Target, a RatA family toxin of a type II toxin-antitoxin system, from Rickettsiaceae (possibly one domain of it): MHSIHEVRNLPYNSKIIRQVILDIEKYPEFLPWCHHAKILSLDEENHIIAELAISFKGFKEIYKSRIDTDHKGNDYFINVEAISGPFEYLINKWKITDLGDNNSEVDFFIDFKFKSKLLNSFMGMFFTLATKQMVNAFEERVKETCSK
Starting binder, a nanobody: EVQLVESGGGLVQPGGSLRLSCAASGVTYRLALMGWFRQAPGKGREFVATHPLVRGDGRTNYADSVKGRFTISRDNAGNSVYLQMNSLRAEDTAVYYCLFMALVNEETLEIEKYWGQGTQVTVSS

Modelled complex:
């Protein structure tokens, strides 16, 4: 079981932040371990189904996720759950809070476990590094998008 | 480059015991593990056990088929791992391979695997 919870305050509009997170097919442009991402369909409940590939040197894993969104007050929620692939489970939750004046709070949570015991043993050793790289990459992509 | 030297295989009767050793030499990595896989004739390599090489975060893992019978351990210097195999069964017959797996570049998240030459374990009457 690998779990991390990270909160950042960002000087960017909340709509741009959620747009970057939801622009799933662009992930290979900026996420260092993602080389494939494709939206496959909406399911019967209007959830997004996407296929992603995570890649390390010598490793390549493909999985499908279901993505749901919700909006309550100043909070926007993006909930991601793996529905196929190498995970026993993967749960990823984003909460983006509009603080006004182009300021936002981004609350990131991930909890996952691989089916493979080797991968679980190894991923736990670099989980913090990988998560920080990912959150940093999203933040940098938001910055680039705001500078246009 | 990591080099692995395996030893300790052999022929044993059902119910017997063997102890495998794997010594690693070469470059040291901050995030690494060592472990054992096995390959029976006509099958792919199967996970057996892993032991972390990182300081302060040491969880061993085992395949369900070997839990309670096999124990992986590490020497105090941290460059060798051992697999104590007890209550051996015919289905444990395989070539056992040592694995060294490491994060070799923390910025790009590059992983390398290094395998030993294999040591034969045969469980037969």
């Amino acid at each position: 079981m690998h779990s991390i919870h990270e909160v950042r305050n960002l000087p960017y509009n909340s709509k741009i932040i959620r747009q970057v997170i939801l622009d799933i097919e662009k992930y290979p442009e900026f996420l260092p371990w993602c080389h494939h991402a494709k939206i496959l369909s909406l399911d019967e409940e209007n959830h997004i189904i996407a296929e992603l590939a995570i890649s390390f040197k010598g490793f390549k894993e493909i999985y499908k996720s279901r993505i749901d969104t919700d909006h309550k007050g100043n909070d926007y929620f993006i909930n991601v759950e793996a529905i196929s692939g190498p995970f026993e489970y993967l749960i990823n939750k984003w909460k983006i809070t509009d603080l006004g004046d182009n300021n936002s709070e981004v609350d990131f949570f991930i909890d996952f476990k691989f089916k493979s015991k080797l991968l679980n043993s190894f991923m736990g050793m670099f989980f913090t590094l990988a998560t920080k790289q990912m959150v940093n990459a999203f933040e940098e992509r938001v910055k680039e998008t705001c500078s246009k | 480059e990591v080099q692995l030297v395996e030893s300790g295989g052999g022929l044993v009767q059902p119910g017997g015991s063997l102890r495998l050793s794997c010594a690693a030499s070469g470059v040291t990595y901050r995030l690494a593990l060592m472990g054992w896989f096995r390959q029976a004739p006509g099958k792919g390599r199967e996970f057996v056990a892993t032991h972390p090489l990182v300081r302060g975060d040491g969880r061993t893992n085992y395949a369900d088929s070997v839990k309670g019978r096999f124990t992986i351990s590490r020497d105090n210097a941290g460059n060798s791992v051992y697999l104590q195999m007890n209550s051996l069964r015919a289905e444990d017959t395989a070539v056992y391979y040592c694995l060294f797996m490491a994060l070799v570049n923390e910025e790009t998240l590059e992983i390398e695997k290094y395998w030993g030459q294999g040591t034969q374990v045969t469980v037969s009457s």

Let's begin with the site. Most of it was one face of a target helix running from K117 to M134, where L118, F122, M125, F126 and L129 made a greasy surface, with S121 as a polar spot among them. Beside the helix lay F56 on a strand and K57 and G58 in a loop, with P32 and W33 in another loop nearby. K117 and K57 were the positive charges to keep in mind.

The starting nanobody met this surface with all three CDRs and some framework. From CDR1, L31 and L33 leaned on the helix. From CDR2, T50 hydrogen-bonded to the target's S121 and V54 touched M125. In the framework, F37 and F47 covered L118, while D64 formed a salt bridge with K117. The long CDR3 did the most: L99, M101, L103, L109 and I111 all sat against greasy target residues, and E112 paired with K57. Residues are numbered straight along each chain, not by an antibody scheme.

Everything that follows, structures and outcomes alike, was computed; nothing here was measured at the bench. Each round altered the incumbent, the best design so far, and was compared with it.

### Round 1: R30→G/L33→F

The first round made two swaps in the binder's CDR1, R30→G and L33→F. Together they were predicted to diminish binding greatly, so the starting design stayed the incumbent. Before the change, L33 lay against the target's S121, F122 and M125, and R30 only grazed L129. Afterward the model could not place the binder with any confidence, so there were no new contacts to read. Phenylalanine is bulkier than leucine and may have fitted poorly among those helix residues, but with R30 changed too, the blame can't be assigned.

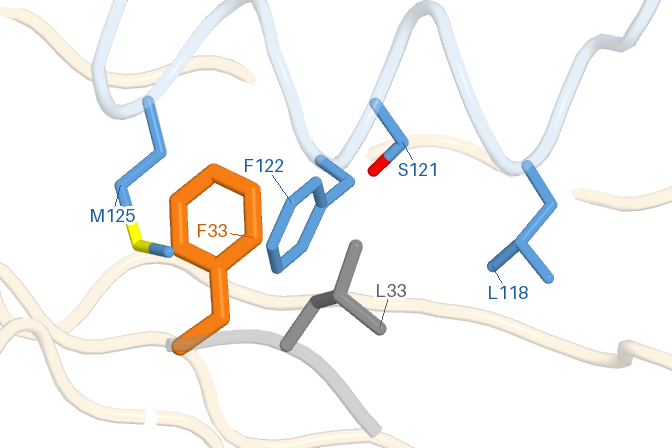
Binder swap L33→F, with the old side chain in gray, the new one in orange and target residues L118, S121, F122 and M125 in blue. Each close-up shows one of several predicted models, with close polar atoms joined by dashes; the description keeps to bonds found in a majority of the models.

### Round 2: K113→L/Y114→E

Next came two neighbors late in CDR3, K113→L and Y114→E. The pair was predicted to boost binding, and it became the incumbent. Neither original residue had a steady contact with the target. In the new model L113 came lightly up to K57 and G58, and E114 came near K57. Farther along the loop, L109 picked up P32 and W33, including a backbone hydrogen bond to W33, while giving up F56. A likely reason is charge: the pair removed a positive residue and added a negative one close to the target's positive K57. How much each swap contributed was not separated.

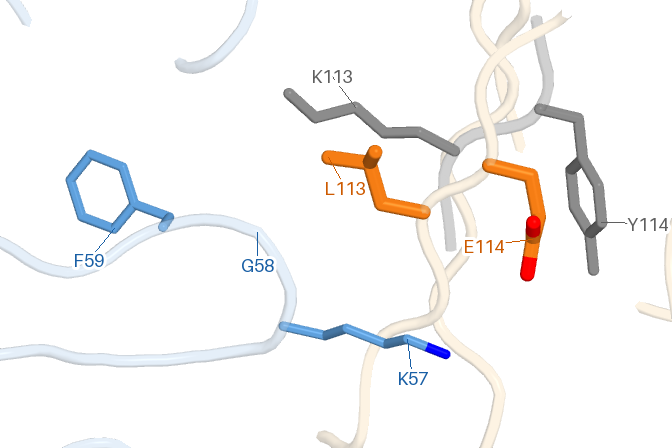
Binder swaps K113→L and Y114→E near target residues K57, G58 and F59.

### Round 3: L103→S

This round made a single CDR3 swap, L103→S. It was predicted to diminish binding by a wide margin, and the incumbent held. L103 had been resting on the target's F126, and with serine there the model lost its grip on the whole pose. Serine is small and polar, so it probably offered that aromatic ring too little greasy surface.

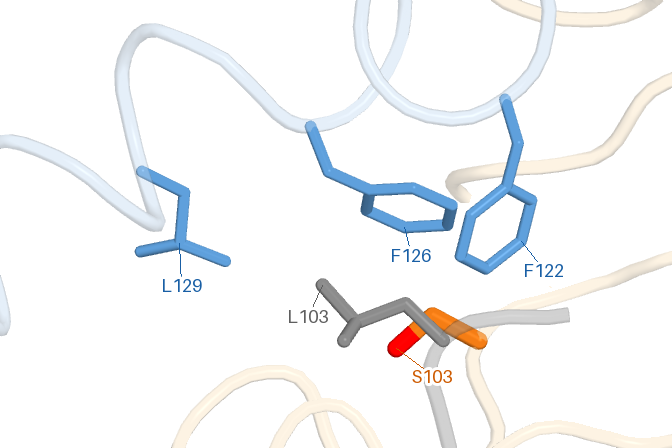
Binder swap L103→S near target residues F122, F126 and L129.

### Round 4: A102→H

One residue earlier in CDR3, the swap was A102→H. Binding was again predicted to diminish greatly, and the incumbent was unchanged. A102 had only brushed the target's F122, so little contact was at stake. With histidine, no dependable pose came back. The likeliest reading is size: a much larger side chain had to fit where alanine had sat close to the target.

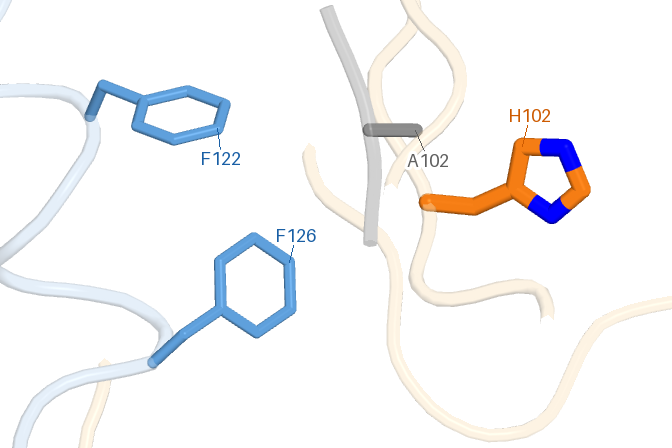
Binder swap A102→H near target residues F122 and F126.

### Round 5: E106→Y/E107→Q/L109→M

Three CDR3 swaps went in at once: E106→Y, E107→Q and L109→M. As a set they were predicted to diminish binding severely, leaving the incumbent in place. L109 had been a busy residue, touching P32, W33, A130 and Q133 and hydrogen-bonding to W33 through its backbone. E106 lay against L129, and E107 only skimmed Q133. None of this survived in a trustworthy model. Methionine is greasy like leucine but longer and more flexible, which may have suited that spot less well; still, three changes together can't say which one did the damage.

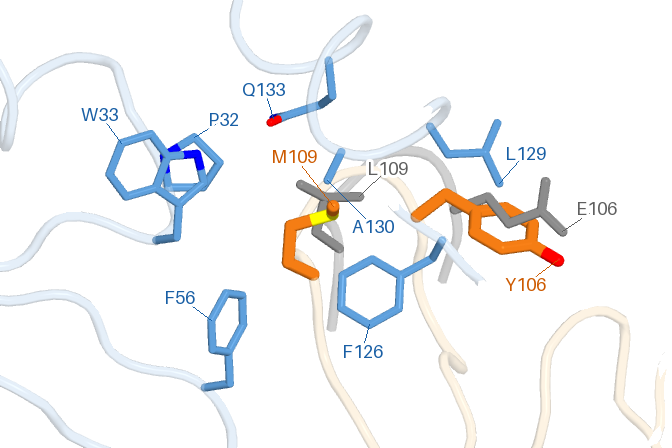
Binder swaps L109→M and E106→Y near target residues P32, W33, F56, F126, L129, A130 and Q133.

### Round 6: T50→A/V54→K

In CDR2, the swaps were T50→A and V54→K. The pair was predicted to diminish binding, though less drastically than the losses before it, and the incumbent stood. T50 had hydrogen-bonded to the target's S121; A50 merely skimmed L118. V54 had covered M125, and K54 found no steady partner. Alanine has little surface to offer, and lysine brought a charge toward a greasy methionine, so either swap could have contributed.

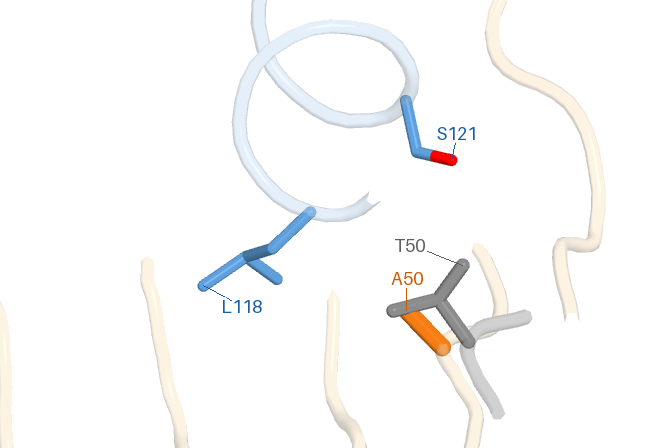
Binder swap T50→A near target residues L118 and S121.

### Round 7: L31→I/L53→D/E114→Y

This round spread its swaps over three loops: L31→I in CDR1, L53→D in CDR2 and E114→Y in CDR3, the last restoring the starting residue. Binding was predicted to diminish sharply, so nothing was carried forward. L31 had been lightly touching F122, M125, F126 and L129, E114 had sat near K57, and L53 had no steady target contact. The model then failed to find a firm pose. Losing the negative charge near K57 may have hurt, but the contacts don't explain so large a drop, and the three swaps can't be told apart.

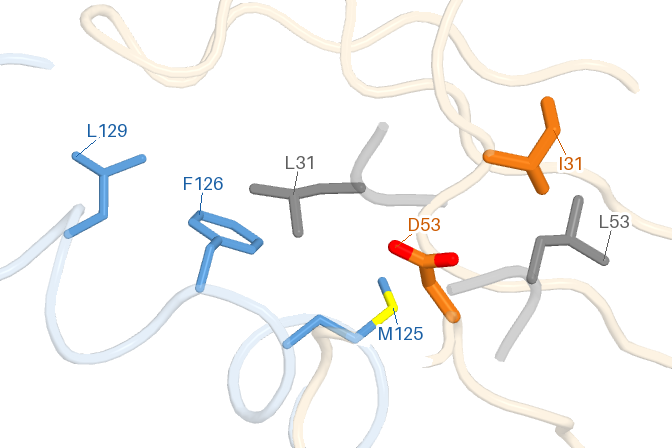
Binder swaps L31→I and L53→D, laid onto the earlier design's pose, near target residues M125, F126 and L129.

### Round 8: P52→L/I111→R/L113→A

The next set was P52→L in CDR2, with I111→R and L113→A in CDR3. It too was predicted to diminish binding greatly, and the incumbent remained. I111 had been nestled against the target's W33, F56 and F122, while P52 and L113 made only light contacts. No reliable pose emerged. Arginine's charge is a poor match for three aromatic residues, which makes I111→R a natural suspect, though not a proven one in a set of three.

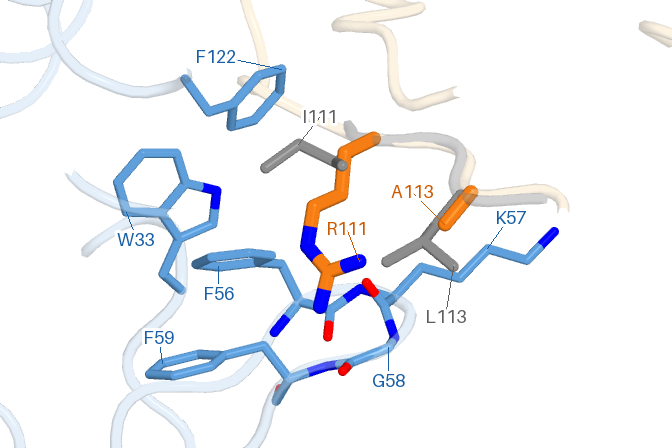
Binder swaps I111→R and L113→A, laid onto the earlier design's pose, near target residues W33, F56, K57, G58, F59 and F122.

### Round 9: T50→V

Back at position 50 in CDR2, the swap was T50→V, alone. It was predicted to boost binding and became the new incumbent. The hydrogen bond from T50 to S121 disappeared, and V50 settled against L118 instead. Elsewhere, L31 regained M125, N61 reached K117 and L113 closed on G58. Valine probably suited the greasy L118 better than threonine did, and it offered more surface than the alanine tried earlier. Here the credit is clean, since nothing else was changed.

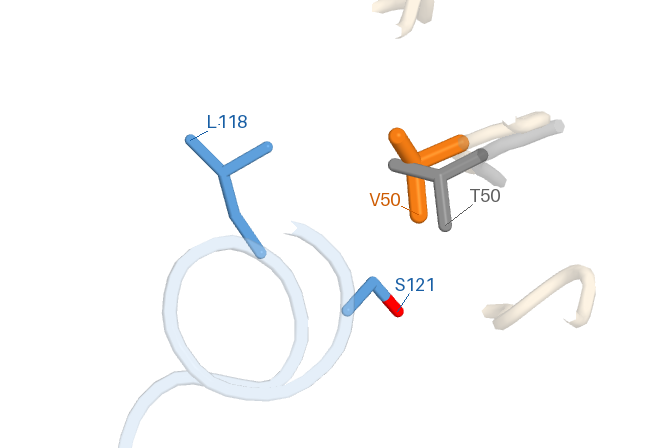
Binder swap T50→V near target residues L118 and S121.

### Round 10: I111→L

A single, gentle-looking CDR3 swap followed: I111→L. Binding was predicted to diminish greatly, and the incumbent kept its place. Yet L111 touched the same three target residues as I111 had: W33, F56 and F122. Some contacts shifted elsewhere, with P52 gaining M125 and L31 losing it. Isoleucine and leucine are equally greasy but branch differently, so shape may have mattered; the contacts themselves don't account for the size of the drop.

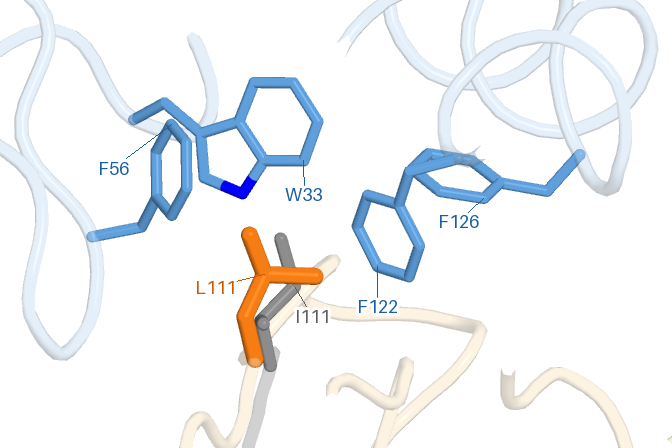
Binder swap I111→L near target residues W33, F56, F122 and F126.

### Round 11: L31→W/V54→I/R59→H

Three swaps came together here: L31→W in CDR1, with V54→I and R59→H in CDR2. The set was predicted to boost binding, and all three entered the incumbent. W31 stayed on M125 and F126, the residues L31 had covered. I54 lost V54's faint touch on M125. The clearest change was at 59: R59 had only grazed S121, whereas H59 lay against S121, G124 and M125 and made a backbone hydrogen bond to S121. Tryptophan's broad aromatic face may also have helped over the greasy helix, but the gain belongs to the set.

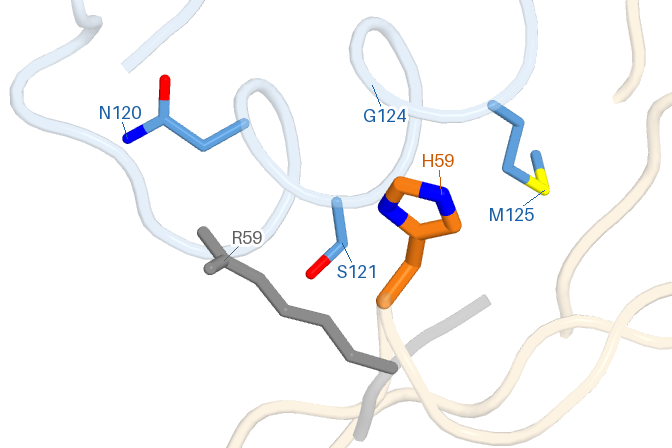
Binder swap R59→H near target residues N120, S121, G124 and M125.

### Round 12: L113→H

At the end of CDR3, the swap was L113→H. It was predicted to leave binding about the same, so the incumbent stayed. H113 made fuller contact with K57 and G58 than L113 had, but that brought no predicted gain. This edge of the site seemed able to accept either side chain.

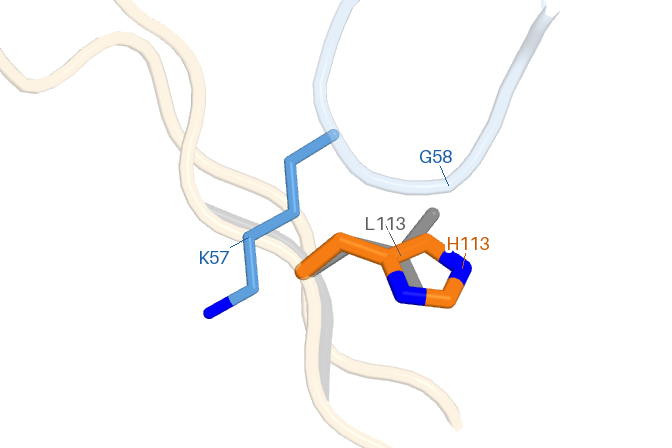
Binder swap L113→H near target residues K57 and G58.

### Round 13: W31→T/H59→R/I111→L

This round combined W31→T in CDR1, H59→R in CDR2 and I111→L in CDR3. The combination was predicted to diminish binding greatly, and the incumbent was kept. W31's cover over M125 and F126, H59's cluster around S121 and I111's place by W33, F56 and F122 were all lost along with a confident pose. I111→L had already been costly alone, so it may have been enough here; what the other two added is unknown.

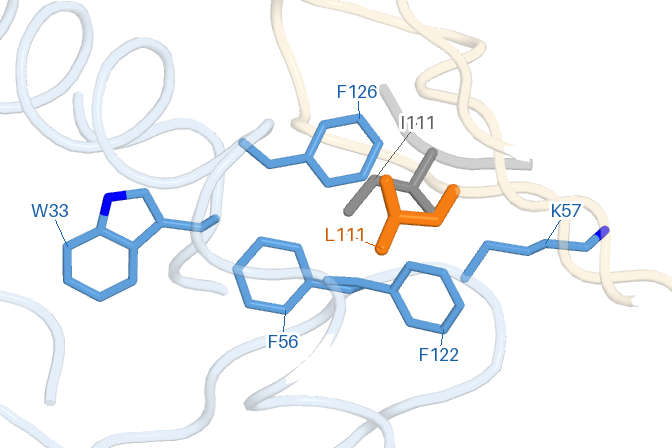
Binder swap I111→L near target residues W33, F56, K57, F122 and F126.

### Round 14: A102→L

Position 102 returned with a greasy replacement, A102→L. Binding was predicted to diminish by a large margin, with no change of incumbent. L102 still only brushed F122, and the salt bridge between the binder's E114 and the target's K57 vanished. Histidine and leucine differ in polarity but are both much larger than alanine, so size is the simplest shared explanation.

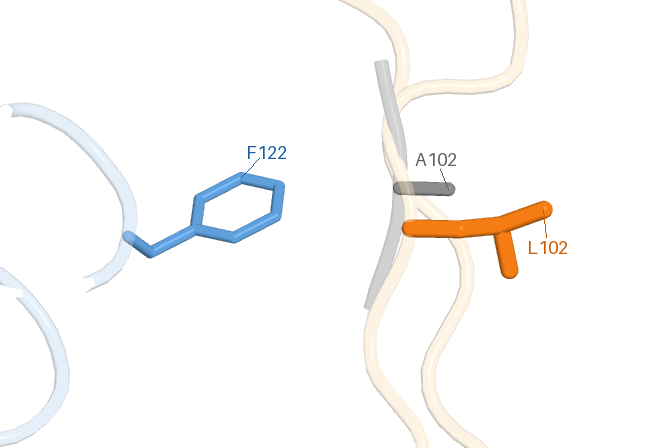
Binder swap A102→L near target residue F122.

### Round 15: L33→Q/L103→I

The swaps here were L33→Q in CDR1 and L103→I in CDR3. They were predicted to diminish binding greatly, and the incumbent stood. L33 had touched L118, S121, F122 and M125; Q33 kept only F122, adding a hydrogen bond to that residue's backbone. I103 held F126 and gained L129. The whole binder shifted, and both F47 and V50 came off L118. Polar glutamine was probably a poor trade for leucine on this greasy surface, though L103→I may have played a part.

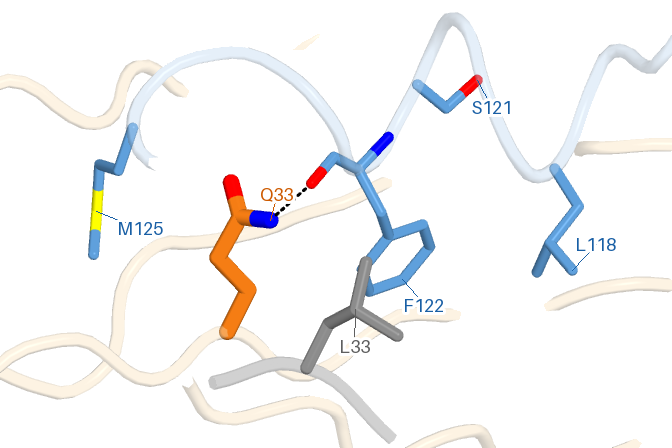
Binder swap L33→Q near target residues L118, S121, F122 and M125.

### The design that remained

The overall best was the incumbent from round 11, carrying L31→W, T50→V, V54→I, R59→H, K113→L and Y114→E. Against the starting design, it was predicted to boost binding greatly, with a confidently modeled interface.

Final binder: EVQLVESGGGLVQPGGSLRLSCAASGVTYRWALMGWFRQAPGKGREFVAVHPLIRGDGHTNYADSVKGRFTISRDNAGNSVYLQMNSLRAEDTAVYYCLFMALVNEETLEIELEWGQGTQVTVSS

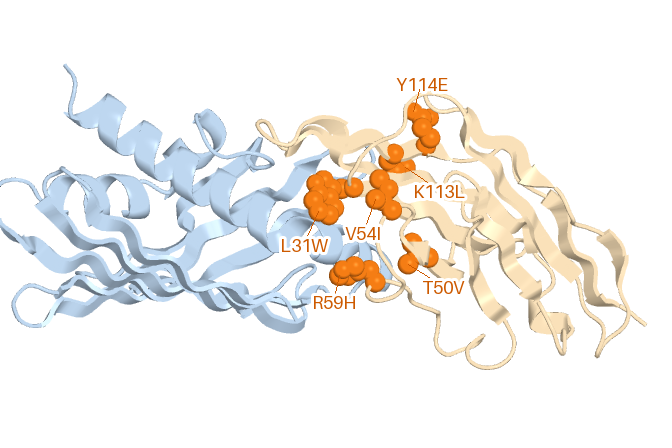
The whole final complex, with the target in pale blue, the binder in pale orange and the side chains that differ from the start as orange spheres.

### What this target wants from a binder

The predictions favor a greasy binder face against the target's helix. L33, L103 and I111 carried much of it. L103→S failed alone, and every replacement at 33 sat in a failed pair. Position 111 was the strictest: even leucine was predicted to cost a great deal. V50 beat threonine in a clean comparison, giving L118 a greasy partner. W31 and H59 look useful over M125 and around S121, but they arrived together and their shares are unknown.

At the edges, the predictions favor negative charge facing the target's lysines: D64 by K117 and E114 by K57, the latter with the caveat that it came in with L113. Position 113 itself looked tolerant, with leucine and histidine about equal.

As for what to avoid, the predictions warn against bulk at 102, where alanine outdid both larger residues, and against polar or charged side chains facing the greasy helix and its aromatic neighbors. L109, too, is best left alone, since its one replacement failed, though in company. Whether any of these designs truly binds remains to be tested.